Mutations in an antibody Fv designed against a Pyrinomonadaceae ABM domain-containing protein

The binder covers a largely helical surface of an ABM domain-containing protein from Pyrinomonadaceae, along with an adjoining loop and strand. The helical part mixes charged and nonpolar side chains, while the loop and strand offer hydrophobic ones. All structures and outcomes described here are computational predictions, not experimental measurements.

Target sequence: MTNNKNIVLIARLKVKKDSVERAKQAALAIVEDSRAEKGCLNYDFHQAIDDESVFIWHETWENEAAIEAHGKSKHFDAFSRQIKDLIDEPLQITLTKMVSEKARINRV

Starting Fv: VH: QVQLQESGPGLVKPSETLSLTCAVSGYSIKDGFQWGWIRQPPGKGLEWIGSIFFFVITIYNPSLKSRVTISVDTSKNQFSLKLSSVTAADTAVYYCAGYDQNGYSIDNWGQGTLVTVSS VL: QSVLTQPPSVSAAPGQKVTISCSGSSSNSGPLMFSWYQQLPGTAPKRLIYDDNKPDSGIPDRFSGSKSGTSATLGITGLQTGDEADYYCGTSSFLGGQVFGGGTKLEIK

Modelled complex:
């Protein structure tokens, strides 16, 4: 009775203070293409409330193959090339499985 | 033409840190897809150590992850490997590598540099 | 982490054909993309085949690659003494990194 075959990816990016708007627009530009990928179940992009230079993604993927396809996609490549001179720290990615009992869909 | 060249000490004492640099010529490393380090103990096979993708994401071989750091210096067009707490098992030829995004495979290898871990 | 298994060695006479296998494991990951590297004695490896079956620039057409399921095969025809080398298969993944097979020594007898 678990739904933890899905993988929840949490990513964090910190950009240079003078690059916030450009990084935000670069990340927004790939949201729809990412959501359209096979195996993408959720793809949400967030900005930290207490530090506008920090962005967080909350993503849900069916399996590792879907994440691999995302990392190899043209839109992820384009995003990466746009932000490589804007970042203050490398992108940090954590793969997780939900370990709480079954989640309700509308609470994510 | 893209060329990769390893440099660093050929002899490292046990428990110390192995440190290597890869100089890239003929290409700006910040325009690349993936840059990595591979090693080969004498008479043995190839073992991937770690890579950096798009200057954004670093990944490491899980068996080495606690001891490995890969870093980049775009102003010198170089990337580097540090492997801490070395033992004789870390004696190997070390290669730096550039990956072809289309093939998702190594299209450029450095010449390799032997690092011996010995007292 | 994935494991790629290759035979330790193969041998054949000049002019003949040989195949080198590379067996992977089933996984939940997507299709594996295989590459092949040649390492002549005392040299760095070089890429022969990428994307399962595409020869790298300058590689003779007597080198070929193929894939079936999670396994890959390197084929070499018209064997020459200069083909004597170690051959490695490999796969690369975005989050799983690079995996190499154990290598196959080709002897020309």
């Amino acid at each position: 009775m678990t739904n933890n075959k899905n993988i929840v990816l949490i990513a964090r990016l910190k950009v240079k203070k003078d690059s916030v708007e450009r990084a935000k627009q670069a990340a927004l530009a790939i949201v729809e293409d990412s959501r359209a990928e096979k195996g993408c179940l959720n793809y949400d992009f967030h900005q930290a409330i207490d530090d506008e230079s920090v962005f967080i993604w909350h993503e849900t993927w069916e399996n590792e193959a879907a994440i691999e396809a995302h990392g190899k996609s043209k839109h992820f490549d384009a995003f990466s090339r746009q932000i490589k001179d804007l970042i203050d720290e490398p992108l940090q990615i954590t793969l997780t499985k939900m370990v709480s009992e079954k989640a309700r869909i509308n609470r994510v | 033409q893209v060329q990769l060249q390893e440099s660093g000490p050929g002899l490292v004492k046990p428990s110390e840190t192995l440190s290597l640099t890869c100089a890239v010529s003929g290409y700006s490393i910040k325009d690349g897809f993936q840059w990595g380090w591979i090693r080969q103990p004498p008479g043995k096979g190839l073992e991937w150590i770690g890579s950096i993708f798009f200057f954004v994401i670093t990944i490491y071989n899980p068996s080495l992850k606690s001891r490995v750091t890969i870093s980049v210096d775009t102003s010198k067009n170089q990337f580097s490997l540090k492997l801490s707490s070395v033992t004789a098992a870390d004696t190997a030829v070390y290669y730096c590598a550039g990956y072809d995004q289309n093939g998702y495979s190594i299209d450029n290898w450095g010449q390799g540099t032997l690092v011996t871990v010995s007292s | 982490q994935s494991v790629l298994t290759q035979p330790p060695s193969v041998s054949a006479a000049p002019g003949q054909k040989v195949t080198i296998s590379c067996s992977g494991s089933s996984s939940n990951s997507g299709p594996l993309m295989f590459s092949w590297y040649q390492q002549l004695p005392g040299t760095a490896p070089k890429r022969l085949i990428y994307d399962d079956n595409k020869p790298d620039s300058g590689i003779p057409d007597r080198f070929s690659g193929s894939k079936s399921g999670t396994s890959a095969t390197l084929g070499i025809t018209g064997l020459q003494t200069g083909d004597e080398a170690d051959y490695y298969c490999g796969t690369s993944s975005f989050l799983g990194g690079q995996v190499f097979g154990g290598g196959t020594k080709l002897e020309i007898k």

Numbering is sequential along each chain. Binder residues are marked VH or VL, and unmarked residues belong to the target. At the start, CDR-H2 lies against F76, D77, S80, L91 and I93, and CDR-L3 covers the area around I67 and E68. Each candidate is compared with the parent, the best design up to that point.

1. VH F54N+V56I ranks far higher than the starting design. In CDR-H2, VH N54 gives up the phenyl ring's contact with F76 but stays against S80 and hydrogen-bonds to D77. VH I56 keeps the main-chain hydrogen bond to L91, and its longer side chain fits against S80, I83, K84 and I87. Elsewhere, VL L95 reaches I93 and VH D31 loses its salt bridge to K84. Both a polar partner for D77 and fuller hydrophobic packing may contribute. This candidate becomes the parent.

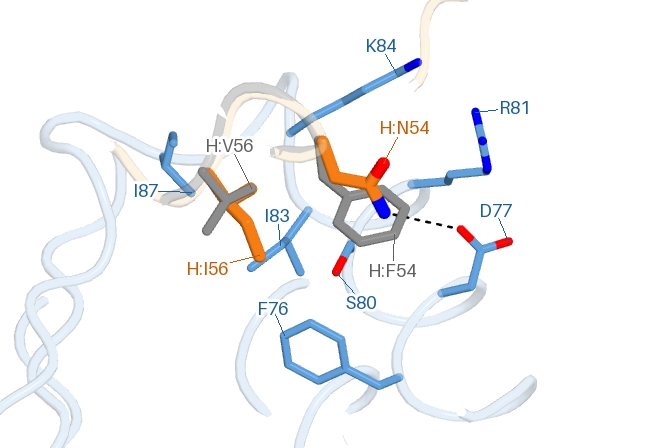
VH F54N+V56I near D77, S80, I83 and I87, with old side chains gray, new ones orange and target residues blue. The close-ups each come from a single predicted structure, whose polar contacts are dashed; a bond that most other predictions lack is treated as absent in the text.

2. With VH D31S + VL G30L, predicted affinity falls. VH D31 in CDR-H1 only grazes R81 and K84, and serine makes no lasting contact. In CDR-L1, VL L30 rests on A65 and E68, where glycine hardly reaches the target. Losing a negative charge near basic residues, or glycine's backbone freedom, may outweigh the added packing.

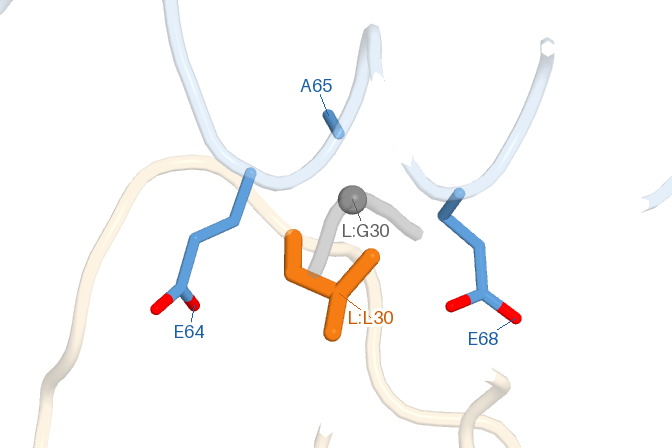
VL G30L beside target E64, A65 and E68.

3. VH Y104V + VL S29R is predicted to impair binding. The CDR-H3 tyrosine lies against K72, whereas valine only brushes E68. VL R29 gains contact with E64, but the binder shifts, and VL F94 loses its backbone hydrogen bond to E68 and its contact with F76. Valine may be too short to replace the ring, although either mutation could cause the shift.

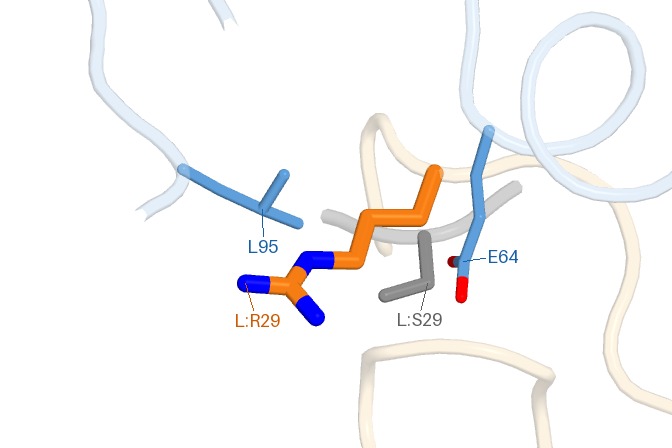
VL S29R with target E64 and L95, the parent superimposed on the new pose.

4. The predicted effect of VH I56Q+Y104N is strongly negative. The model cannot place this candidate reliably, so its contacts are unknown. Polar amides replace both the isoleucine beside I83 and I87 and the ring on K72, plausibly weakening the packing at each site.

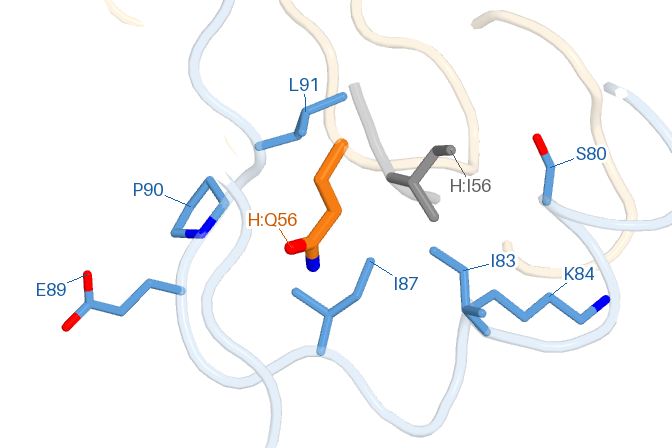
VH I56Q with target S80, I83, K84, I87 and L91.

5. VH Y104D ranks lower than the parent. Aspartate forms a salt bridge with K72 in place of the tyrosine's packing. This single mutation suggests that covering the lysine is worth more than pairing with its charge, perhaps because charged groups must shed water to pair.

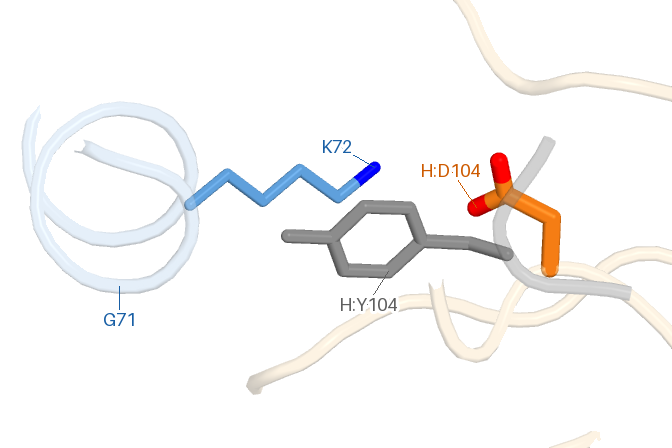
VH Y104D next to target G71 and K72.

6. Predicted affinity falls with VH K30I+N54T. The backbone hydrogen bond made at VH position 30 in CDR-H1 moves from K84 to R81. VH T54 loses the hydrogen bond to D77 and only skims F76 and S80. Threonine's hydroxyl may lack the reach of the asparagine amide, though the two mutations' effects cannot be separated.

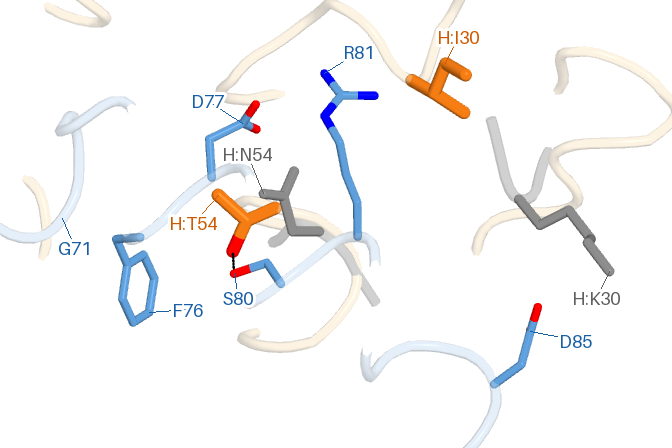
VH K30I+N54T with target F76, D77, S80, R81 and D85.

7. For VH F53L+Y104M, the predicted effect is negative. VH F53 in CDR-H2 sits against F76, a contact that leucine does not maintain. VH M104 makes only glancing contact with E68 and K72. At both positions, a flat, rigid ring probably offers a better packing surface than a flexible chain.

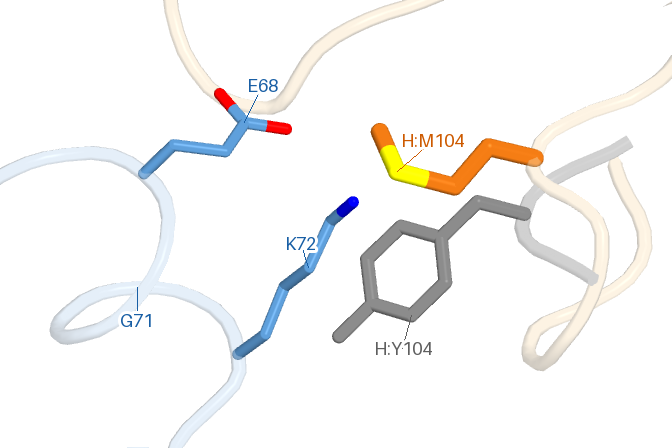
VH Y104M near target E68, G71 and K72.

8. VL N28R+S92R is predicted to impair binding. VL R28 in CDR-L1 forms a salt bridge with E64, and VL R92 in CDR-L3 forms another with E68. However, the main-chain hydrogen bond from VL N28 to A65 disappears and the binder shifts. VH Y104 leaves K72, and VL F94 loses its bond to E68 and its contact with G71. The new charge pairs apparently do not repay these losses.

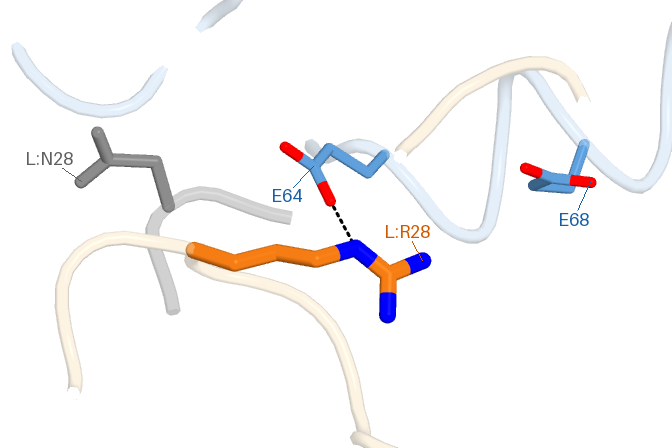
VL N28R with target E64 and E68, the parent superimposed on the new pose.

9. VH I56P + VL L95Y ranks far lower. No dependable binding geometry emerges, so any explanation is tentative. Proline lacks a backbone NH and constrains the loop, which could disrupt the main-chain pairing with L91. Tyrosine may be too bulky where the CDR-L3 leucine meets target I93 and L95.

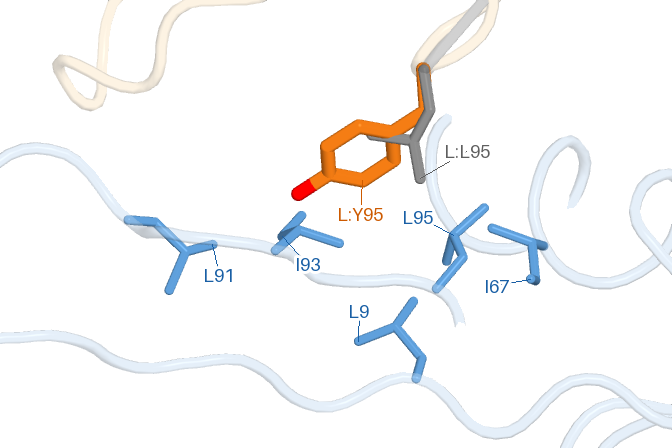
VL L95Y superimposed on the parent's pose, near target I67, L91, I93 and L95.

10. With VH I57V + VL S92R, predicted affinity falls. In CDR-H2, valine retains the isoleucine's contacts with F76, L91 and I93. VL R92 again pairs with E68 in a shifted pose, while VH Y104 loses K72 and VL F94 loses its hold on E68. The resemblance to candidate 8 points toward the shared arginine, without isolating it.

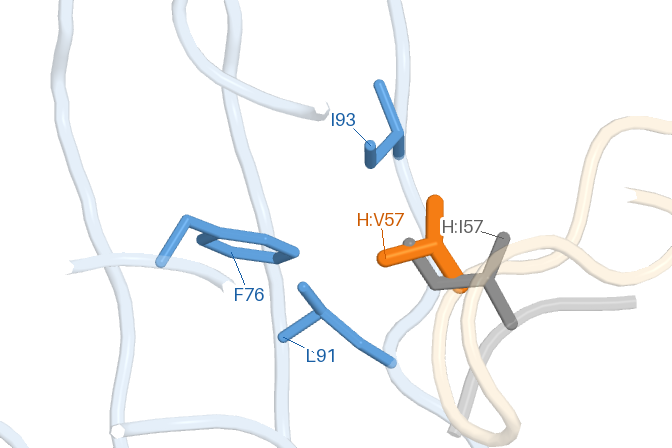
VH I57V beside target F76, L91 and I93.

11. The predicted effect of VH F55A + VL S29G is negative. VH F55 only grazes K84 and I87, and alanine settles against K84. VL G29 loses the serine's faint contacts with E64, A65 and E68. These small differences do not clearly explain the result.

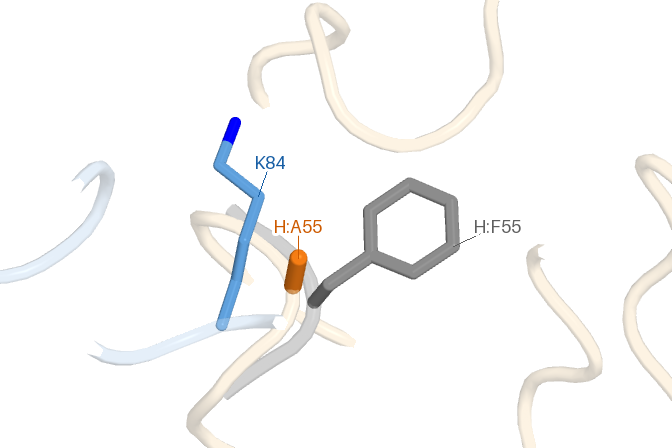
VH F55A next to target K84.

12. VH I56R + VL L95F is predicted to impair binding severely. The binder adopts a different pose, in which VH R56 has no stable contact, forfeiting both the isoleucine's packing and its bond to L91. VL F95 rests on G71 instead of target I93 and L95. A long charged chain and a bulky ring seem poorly suited to these aliphatic sites, and either could be responsible.

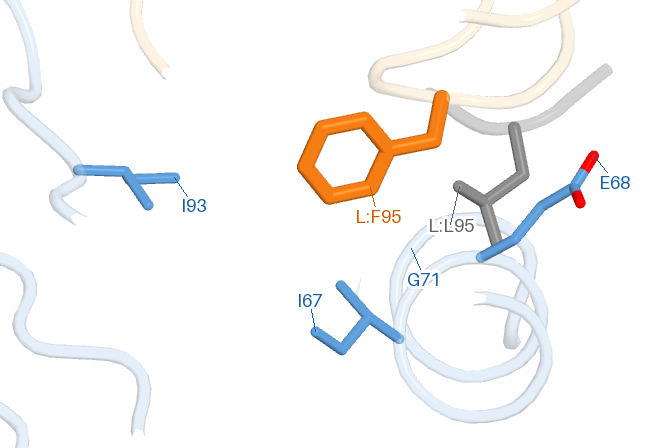
VL L95F with target I67, E68, G71 and I93, the parent superimposed on the new pose.

13. With VH Y104W, predicted affinity rises. Tryptophan lies against K72 just as tyrosine does, and its larger ring probably covers more of the lysine. A preference for an aromatic face also fits the lower ranks of candidates with valine, asparagine, aspartate or methionine here. The mutation is carried forward, joining VH F54N+V56I in the parent.

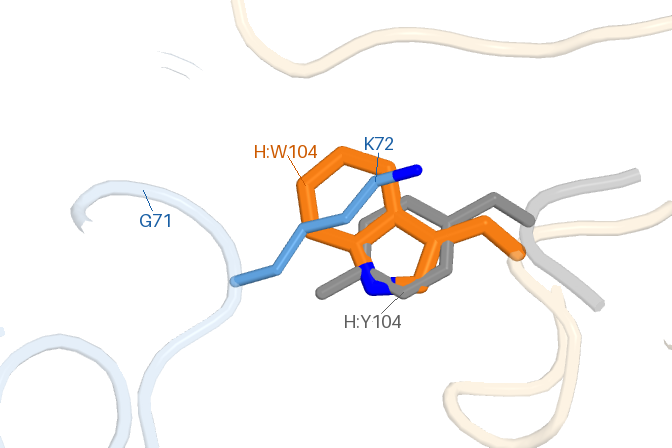
VH Y104W next to target G71 and K72.

14. VH I57L + VL G96H ranks higher than the parent. VH L57 only brushes L91 and I93, whereas isoleucine sits against L91. In CDR-L3, VL H96 hydrogen-bonds to E64, where glycine has no lasting contact. Nearby, VL S93 gains a hydrogen bond to E68, VL F94 reaches I93, and VL L95 trades I93 for E64. Closer engagement of the glutamates may explain the gain, but neither mutation is tested alone. Both enter the parent.

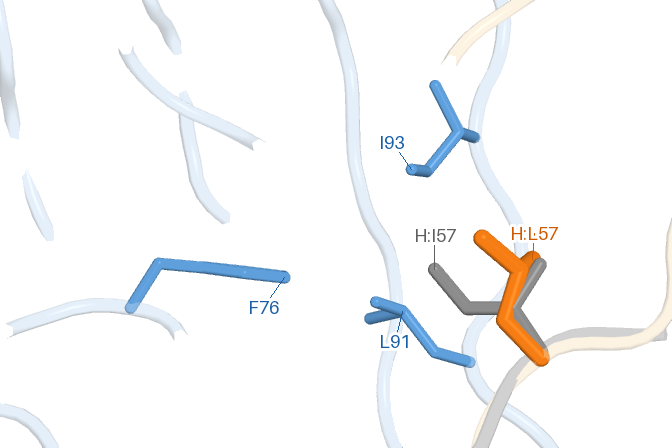
VH I57L beside target F76, L91 and I93.

15. Predicted affinity falls sharply with VL L95H. Histidine keeps the backbone hydrogen bond to E68 and the contact with target L95, but loses the leucine's packing against E64, I67 and E68. VH W104 also loses contact with G71. The site appears to need a branched, nonpolar shape that a polar ring cannot supply, consistent with the candidates carrying tyrosine or phenylalanine here.

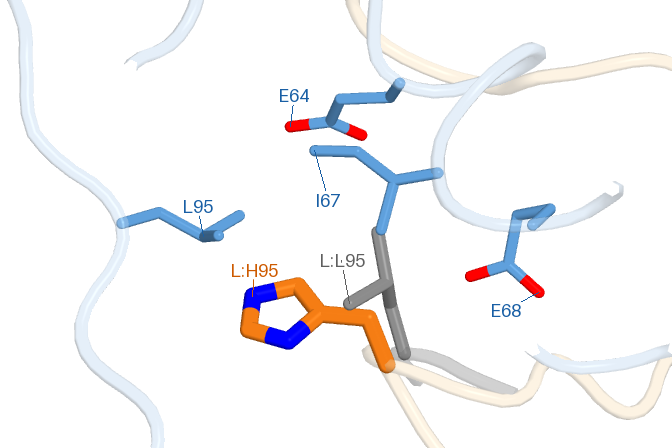
VL L95H among target E64, I67, E68 and L95.

16. VH K30S+W104D is predicted to impair binding. Serine removes the salt bridge to D85, and the backbone hydrogen bond moves from K84 to R81. VH D104 exchanges packing against G71 and K72 for a salt bridge with K72, echoing the unfavorable trade in candidate 5. Hydrogen bonds from VH Q101 to D77 and from VL N28 to A65 also disappear, which may add to the cost.

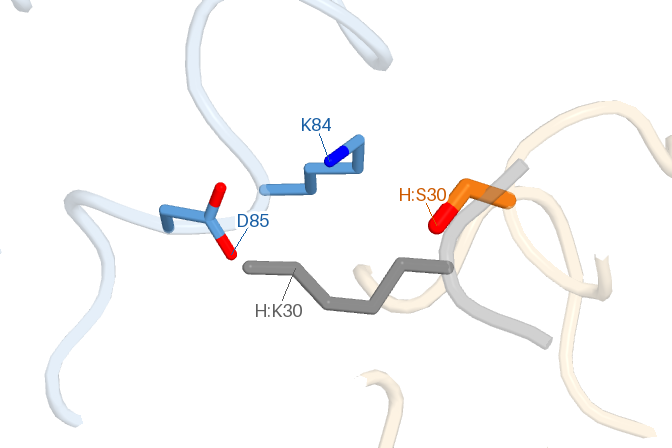
VH K30S near target K84 and D85.

The best design is candidate 14, which carries VH F54N+V56I+I57L+Y104W and VL G96H. It ranks far higher than the starting Fv, and its interface is predicted with moderate confidence.

Final Fv: VH: QVQLQESGPGLVKPSETLSLTCAVSGYSIKDGFQWGWIRQPPGKGLEWIGSIFNFILTIYNPSLKSRVTISVDTSKNQFSLKLSSVTAADTAVYYCAGYDQNGWSIDNWGQGTLVTVSS VL: QSVLTQPPSVSAAPGQKVTISCSGSSSNSGPLMFSWYQQLPGTAPKRLIYDDNKPDSGIPDRFSGSKSGTSATLGITGLQTGDEADYYCGTSSFLHGQVFGGGTKLEIK

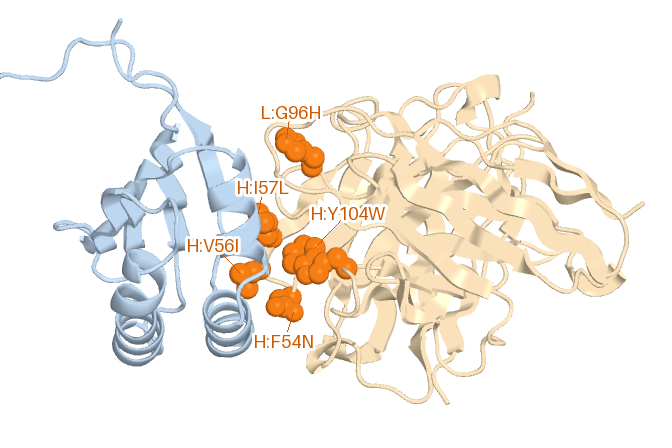
The final complex, with the target pale blue, the binder pale orange and side chains that differ from the start as orange spheres.

On this target, the predictions favor well-fitted nonpolar packing bordered by hydrogen bonds. The main anchors appear to be isoleucine at VH 56, against I83 and I87 with its backbone paired to L91; leucine at VL 95, against target I67 and L95; and a large aromatic ring at VH 104, preferably tryptophan, over G71 and K72. VH F53 and VL F94 cover F76. The favored partners for the acidic residues are asparagine at VH 54 for D77, histidine at VL 96 for E64 and lysine at VH 30 for D85. Support for these partners, as for VH I56, comes only from paired mutations.

The predictions disfavor polar residues or proline at VH 56, rings at VL 95, and nonaromatic replacements at VH 104. They also argue against adding a salt bridge, whether to E64, E68 or K72, at the expense of existing packing or backbone hydrogen bonds.